Student: What is the target, and where does the binder sit?

Tutor: It is a bacterial polymer-forming cytoskeletal protein, or possibly one domain of it. The binder, a nanobody, covers a loop near the target's N-terminus and the neighbouring strands. All structures and binding effects here are computed predictions rather than measurements.

Student: I have the sequences, numbered sequentially along each chain rather than by an antibody scheme.

Target: MKEALMNIITQGTKIEGKLYVNGSIRIDGEVHAEYIEATEKIIIGPDGILKGKVKSKSLSSSGVCDGEFHIAELVELLKGASFDGELTCKRLVVEEGVLLDGKVSMREGKRLKEKPKES

Starting nanobody: QVQLQESGGGLVEAGGSLRLSCLGSGLVSSLLVMGWFRQAPGKEREFVASIFWSDGYTNYADSVKGRFTISRDNAKNTVYLQMSSLKPEDTAVYYCAGQDRYLELVWGQGTQVTVSS

Computed backbone of the complex, before any changes:
Amino acid sequence: MKEALMNIITQGTKIEGKLYVNGSIRIDGEVHAEYIEATEKIIIGPDGILKGKVKSKSLSSSGVCDGEFHIAELVELLKGASFDGELTCKRLVVEEGVLLDGKVSMREGKRLKEKPKES
Amino acid sequence: QVQLQESGGGLVEAGGSLRLSCLGSGLVSSLLVMGWFRQAPGKEREFVASIFWSDGYTNYADSVKGRFTISRDNAKNTVYLQMSSLKPEDTAVYYCAGQDRYLELVWGQGTQVTVSS
Repeated sequence: MKEALMNIITQGTKIEGKLYVNGSIRIDGEVHAEYIEATEKIIIGPDGILKGKVKSKSLSSSGVCDGEFHIAELVELLKGASFDGELTCKRLVVEEGVLLDGKVSMREGKRLKEKPKES
Repeated sequence: QVQLQESGGGLVEAGGSLRLSCLGSGLVSSLLVMGWFRQAPGKEREFVASIFWSDGYTNYADSVKGRFTISRDNAKNTVYLQMSSLKPEDTAVYYCAGQDRYLELVWGQGTQVTVSS
């Protein structure tokens, strides 16, 4: 296994297609994904663009996200970020000034039934 | 070319703290991300922490999360690893590394950290 600090799609790079990442990936370029999956974290830098169908454990973005994002755990939309489309996650943190347009579904398991009325 | 020089290693009691420094010289601006690996005797070298030079975004191995903090000083071309709540299992040679735009690593020589119980 080659040692690395991070898998990085560098600024100025454009990728189209499908991408599977065993681990985490930092995106400082432009990814137009039919499908992208990372087993851990996807990190979008300030100049990064990620569009398409996306699945990962967590997402941290300061850049542009557009599409259908299925994130198992935590999403952080950091200063400067924009998100357009659909987002599924457990936890969502949105910093001040973030542009977020679309649908968000946060999974918490089924709610317990309301207490029965007393007779 | 980039050269990396670690300092700050030593012997410390469990529960103690230590700060490692990594000084970069040469074309440090060619690095995208810097960080730390460690290698205990008889074990494979493992990732510890990283910080992106451009925006300061940090990542940590689960084993050190909450105890170690990576930071940078752009003016001094230096990256720091503040280690707190040290455990004997943190004993290792700690290596500074930088990753350039071609995703190749540059390594320092390493600094020994020994945590006694």

What touches what at first?

Tutor: The binder's Val33, Phe37, Phe47, Gln99 and Leu105 surround target Leu5. Its Phe52 lies against target Met6, Ile8 and Arg26, and its Tyr57 against Ile43 and Ser60. Binder Arg45, Asp55 and Glu104 form salt bridges with target Glu3, Arg26 and Lys2, respectively.

Student: How does the binder fare with Tyr102→Asn/Leu103→Gln in CDR3?

Tutor: Predicted binding is stronger, and this design becomes the current lead. Leu103 rests against target Ile8, whereas Gln103 hydrogen-bonds to that residue's backbone. Position 102 has no steady contact either way. An amide suits an exposed backbone, which may explain the gain, though the two replacements are not separated.

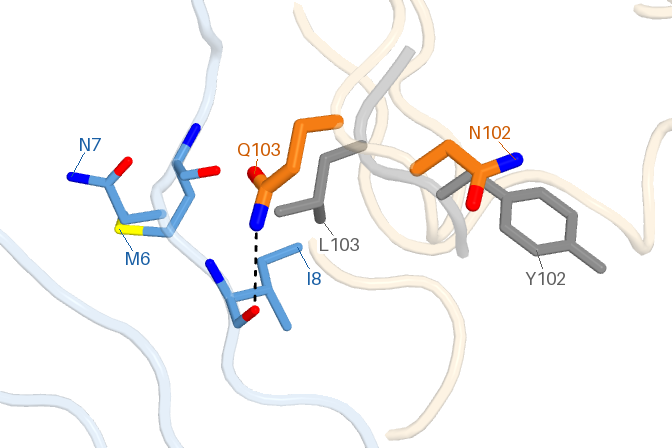
Leu103→Gln and Tyr102→Asn are shown with target Met6, Asn7 and Ile8, with old side chains gray, new ones orange and target residues blue. Only one of the repeated predictions is pictured each time, with dashes for its possible hydrogen bonds; some don't hold up in repeat predictions, and the text doesn't count them.

Student: What about Asn59→Val/Gln99→Phe on that lead?

Tutor: Predicted binding is much weaker. In CDR2, Asn59 hydrogen-bonds to target Lys41, while valine only grazes Met6 and Ile43. In CDR3, Gln99 hydrogen-bonds to the backbone of target Leu5 and Met6; phenylalanine's side chain cannot, and it lies against Ile8 instead. Binder Val33 and Phe47 also lose Leu5, and Arg45 loses its salt bridge, suggesting that the target loop shifts.

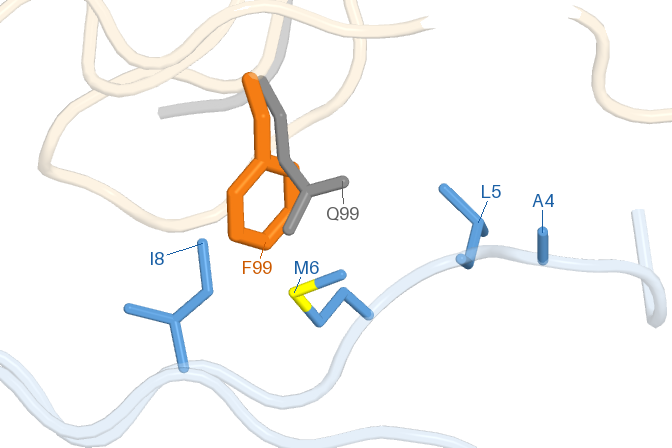
Gln99→Phe is shown with target Ala4, Leu5, Met6 and Ile8.

Student: And Met34→Ile/Asn59→Trp?

Tutor: That pair is expected to hurt. Position 34, in CDR1, hardly reaches target Leu5 with either side chain. Trp59 lies against target Met6 and Lys41 but gives up the hydrogen bond to Lys41. Bulk may be a poor substitute for that polar contact, though Ile34 could also contribute.

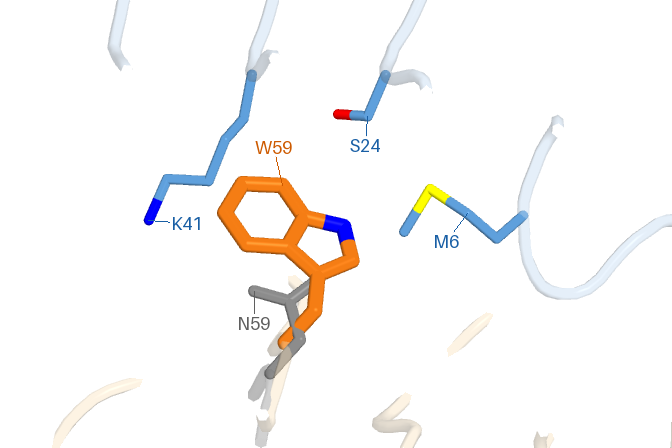
Asn59→Trp is shown with target Met6, Ser24 and Lys41.

Student: What does Val33→Trp/Gln103→Glu do?

Tutor: It makes predicted binding weaker. Val33 in CDR1 touches target Leu5, but the larger tryptophan meets Met6 instead, and Glu103 lacks glutamine's bond to the Ile8 backbone. Despite some new contacts, framework Phe37 and Phe47 lose Leu5, and Arg45 loses Glu3. Tryptophan may crowd the space that holds Leu5.

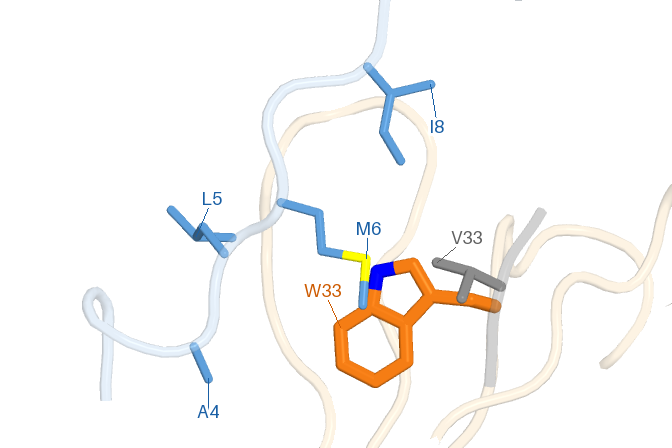
Val33→Trp is shown with target Ala4, Leu5, Met6 and Ile8.

Student: How about Tyr57→Leu/Gln99→Glu?

Tutor: Predicted binding is far weaker, and the binder cannot be placed with confidence. In the current lead, Tyr57 of CDR2 covers target Ile43, Ser60 and Leu78, while Gln99 holds the loop backbone. Leucine lacks the broad ring and glutamate lacks the amide's hydrogen-bond donor, but without a reliable structure these explanations remain guesses.

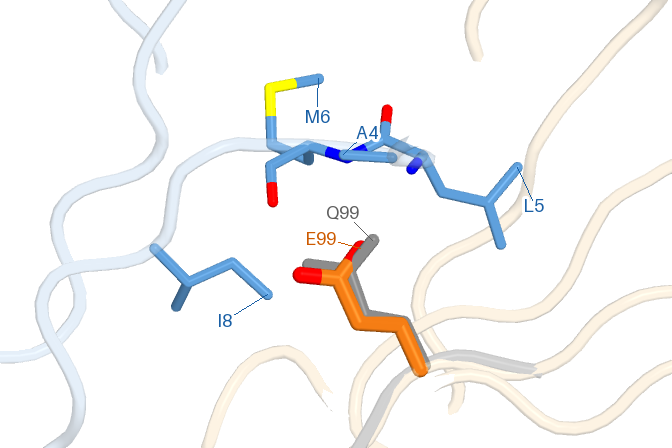
Gln99→Glu is shown with target Ala4, Leu5, Met6 and Ile8, with the variant laid onto the earlier design's pose.

Student: What happens with Trp53→Arg/Ser54→Arg in CDR2?

Tutor: These replacements are expected to help, and both carry forward into the current lead. Ser54 hydrogen-bonds to target Arg26; Arg54 instead lies along Pro46 and forms a salt bridge with Asp47. Its long, positively charged side chain suits that acidic loop and plausibly explains the gain. Position 53 has no steady contact before or after, but its contribution cannot be excluded.

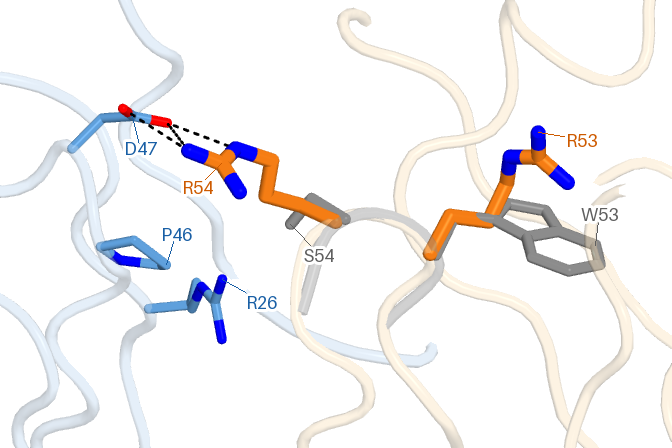
Ser54→Arg and Trp53→Arg are shown with target Arg26, Pro46 and Asp47.

Student: And Gly98→Ser/Glu104→Tyr in CDR3?

Tutor: Predicted binding is weaker than for the new lead. Glycine and serine both just brush target Leu5. Glu104 by now only grazes target Lys2, and tyrosine makes no steady contact. Such small contact changes do not explain the result.

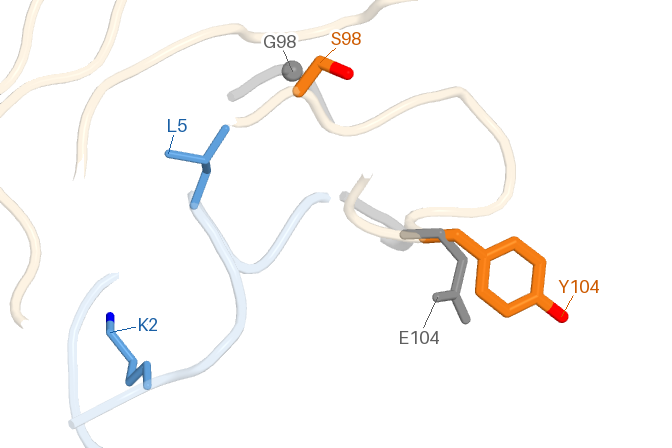
Gly98→Ser and Glu104→Tyr are shown with target Lys2 and Leu5.

Student: What comes of Leu32→Ser/Met34→Ser in CDR1?

Tutor: The design has weaker predicted binding. Leu32 sits against target Ile8, which the small, polar serine scarcely reaches, so lost hydrophobic contact is a likely cost. Position 34 stays marginal to Leu5, although shrinking it might disturb the nanobody's own packing.

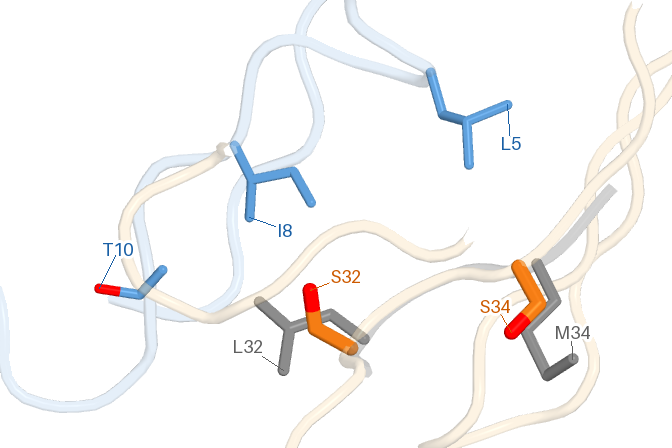
Leu32→Ser and Met34→Ser are shown with target Leu5, Ile8 and Thr10.

Student: How does Arg101→Tyr/Leu105→Lys in CDR3 compare?

Tutor: It is expected to hurt. Position 101 only skims the target near Thr10 either way. Leu105 touches target Glu3 and Leu5, whereas lysine touches Glu3 and Ala4 without forming a salt bridge. Binder Phe47 also loses Leu5, and Trp107 loses Glu3. A charge seems ill suited to the hydrophobic wall around Leu5.

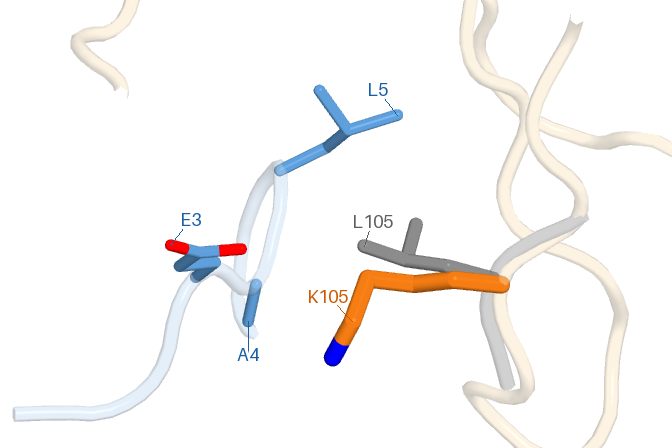
Leu105→Lys is shown with target Glu3, Ala4 and Leu5.

Student: What about Phe52→Tyr/Tyr57→Lys in CDR2?

Tutor: Predicted binding becomes much weaker. Tyr52 keeps phenylalanine's contacts and adds a hydrogen bond to target Asp28. Lys57 still touches Ile43 and Leu78, hydrogen-bonds to Ser60 and forms a salt bridge with Glu76. However, binder Arg54 and Asp55 both lose Pro46, and the bridge to Asp47 disappears. The new polar contacts may come at the price of displacing CDR2.

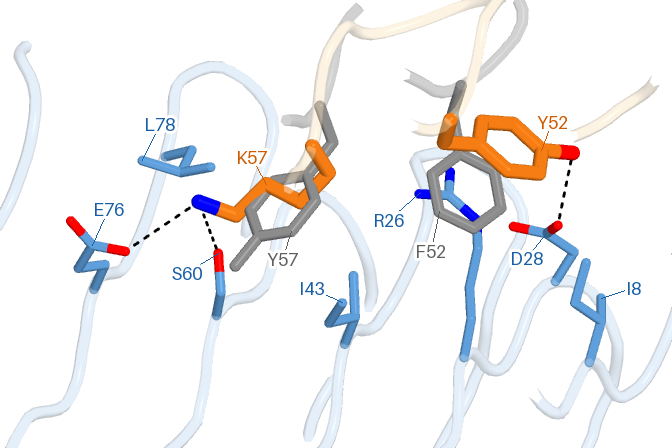
Tyr57→Lys and Phe52→Tyr are shown with target Ile8, Arg26, Asp28, Ile43, Ser60, Glu76 and Leu78.

Student: And Phe52→Val/Leu105→Tyr?

Tutor: This design is expected to hurt binding greatly. Valine retains target Met6 and Arg26 but loses Ile8, as does binder Leu32. Tyr105 keeps contact with target Leu5 and hydrogen-bonds to its backbone, while Gln99 loses its own bond there. Poorer cover of Ile8 and rearrangement around Leu5 could both matter.

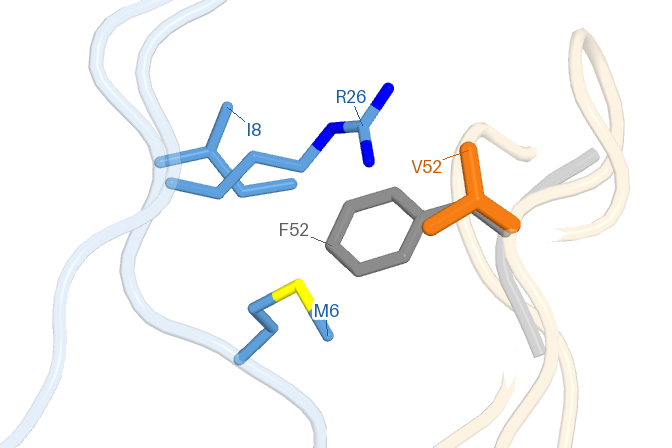
Phe52→Val is shown with target Met6, Ile8 and Arg26.

Student: What is the effect of Met34→Tyr/Phe52→Gln?

Tutor: Much weaker predicted binding. Tyr34, like methionine, hardly meets target Leu5. Gln52 keeps only Met6 of phenylalanine's three partners, while binder Arg54 and Asp55 lose Pro46, and Tyr57 loses Leu78. A flexible, polar side chain probably supports this patch less well than a ring, though Tyr34 may share responsibility.

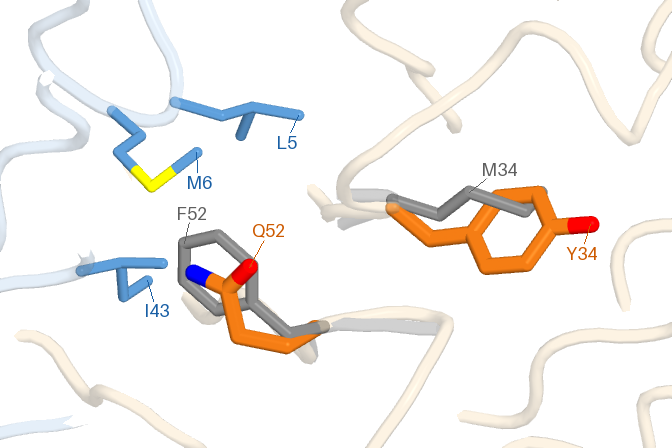
Phe52→Gln and Met34→Tyr are shown with target Leu5, Met6 and Ile43, with the old binder laid onto the new pose.

Student: How does Asn59→Tyr/Gln99→Ile turn out?

Tutor: Predicted binding is far weaker. Tyr59 trades asparagine's hydrogen bond to target Lys41 for one to Ser24 and lies against Met6 and Lys41, while binder Tyr57 gains a bond to Lys41. Ile99 still touches target Leu5 but loses both backbone bonds, and binder Arg45 and Trp107 release Glu3. Again, removing the amide at 99 appears costly.

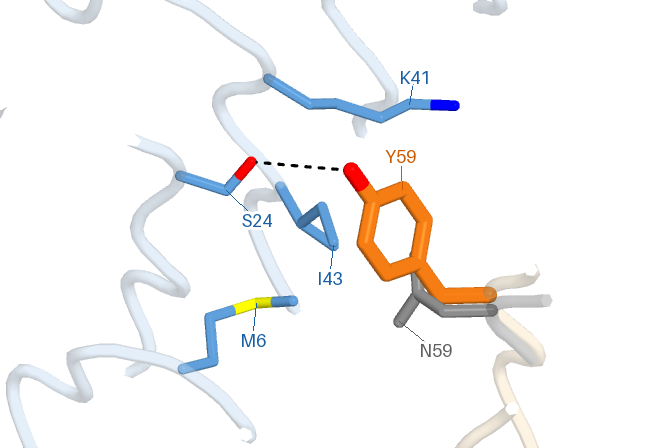
Asn59→Tyr is shown with target Met6, Ser24, Lys41 and Ile43.

Student: What about Tyr57→Phe/Glu104→Asn?

Tutor: Predicted binding is about the same, so the current lead stays. Phe57 covers target Ile43, Ser60 and Leu78 just as tyrosine does, suggesting that the ring matters more than the hydroxyl. Asn104 drops the faint contact with Lys2, and binder Arg101 gains a hydrogen bond to the backbone of target Gln11.

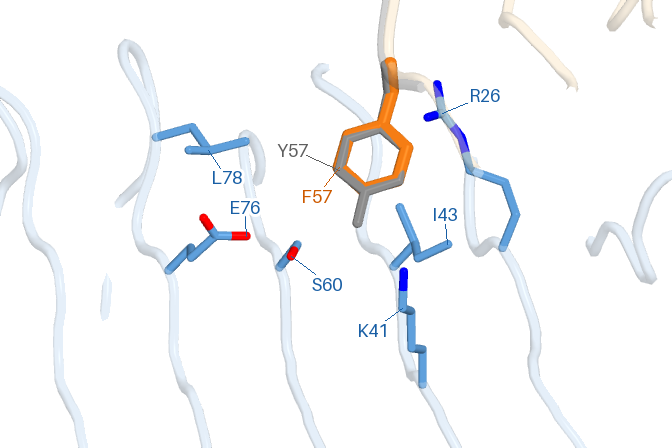
Tyr57→Phe is shown with target Arg26, Lys41, Ile43, Ser60, Glu76 and Leu78.

Student: And Phe52→Trp/Gln103→Thr?

Tutor: The pair is expected to hurt considerably. Tryptophan touches the same target residues as phenylalanine: Met6, Ile8 and Arg26. Gln103 only brushes target Met6, Asn7 and Ile8 in the current lead, and threonine makes no steady contact. The larger ring may fit awkwardly, but the contacts do not account for so large a loss.

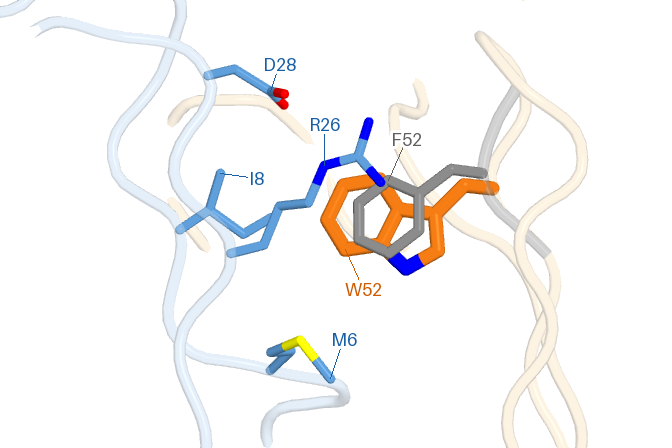
Phe52→Trp is shown with target Met6, Ile8, Arg26 and Asp28.

Student: What does Phe52→Leu/Asn59→Asp give?

Tutor: Predicted binding is weaker. Leu52 keeps target Met6 and Arg26 but loses Ile8, as does binder Leu32. Asp59 makes no steady contact, although its charge might seem to suit target Lys41. Binder Asp55 also loses Pro46, and Tyr57 loses Ser60. New contacts with the N-terminal loop apparently do not compensate.

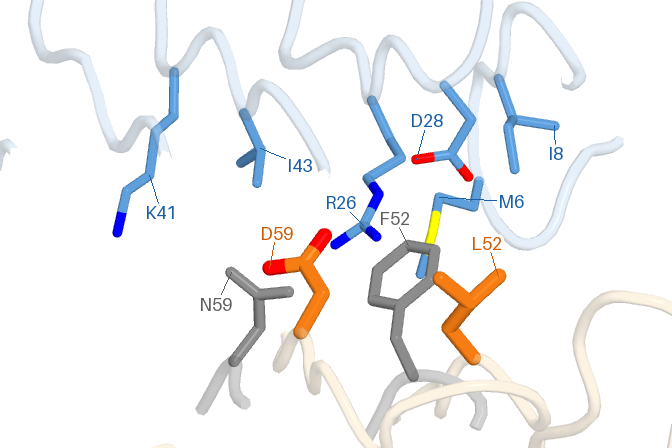
Phe52→Leu and Asn59→Asp are shown with target Met6, Ile8, Arg26, Asp28, Lys41 and Ile43.

Student: Which design is best overall?

Tutor: The one carrying Trp53→Arg/Ser54→Arg/Tyr102→Asn/Leu103→Gln. Its predicted binding is much stronger than the starting nanobody's, and its interface is modelled with confidence.

Final nanobody: QVQLQESGGGLVEAGGSLRLSCLGSGLVSSLLVMGWFRQAPGKEREFVASIFRRDGYTNYADSVKGRFTISRDNAKNTVYLQMSSLKPEDTAVYYCAGQDRNQELVWGQGTQVTVSS

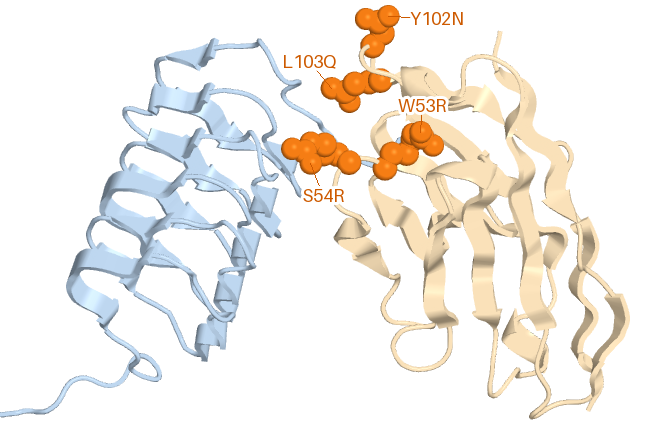
The whole final complex is shown with the target pale blue, the binder pale orange and the side chains that differ from the start as orange spheres.

Student: So what does this target want from a binder?

Tutor: The predictions favor a hydrophobic cradle for target Leu5, built from binder Val33, Phe37, Phe47 and Leu105, with Gln99's amide bonding to the loop backbone. Binder Arg45 and Trp107 hold target Glu3, and Leu32 covers Ile8. In CDR2, they favor phenylalanine at 52, tyrosine or phenylalanine at 57, and asparagine at 59 for target Lys41. Charges should be complementary, with binder Arg54 facing target Asp47 and binder Asp55 facing target Arg26.

Because the replacements come in pairs, individual effects remain inferences. Still, the predictions argue against removing the amide at 99, resizing Phe52, losing the ring at 57, or putting bulk or charge into the Leu5 cradle. They also disfavor gaining new contacts at the expense of this existing network.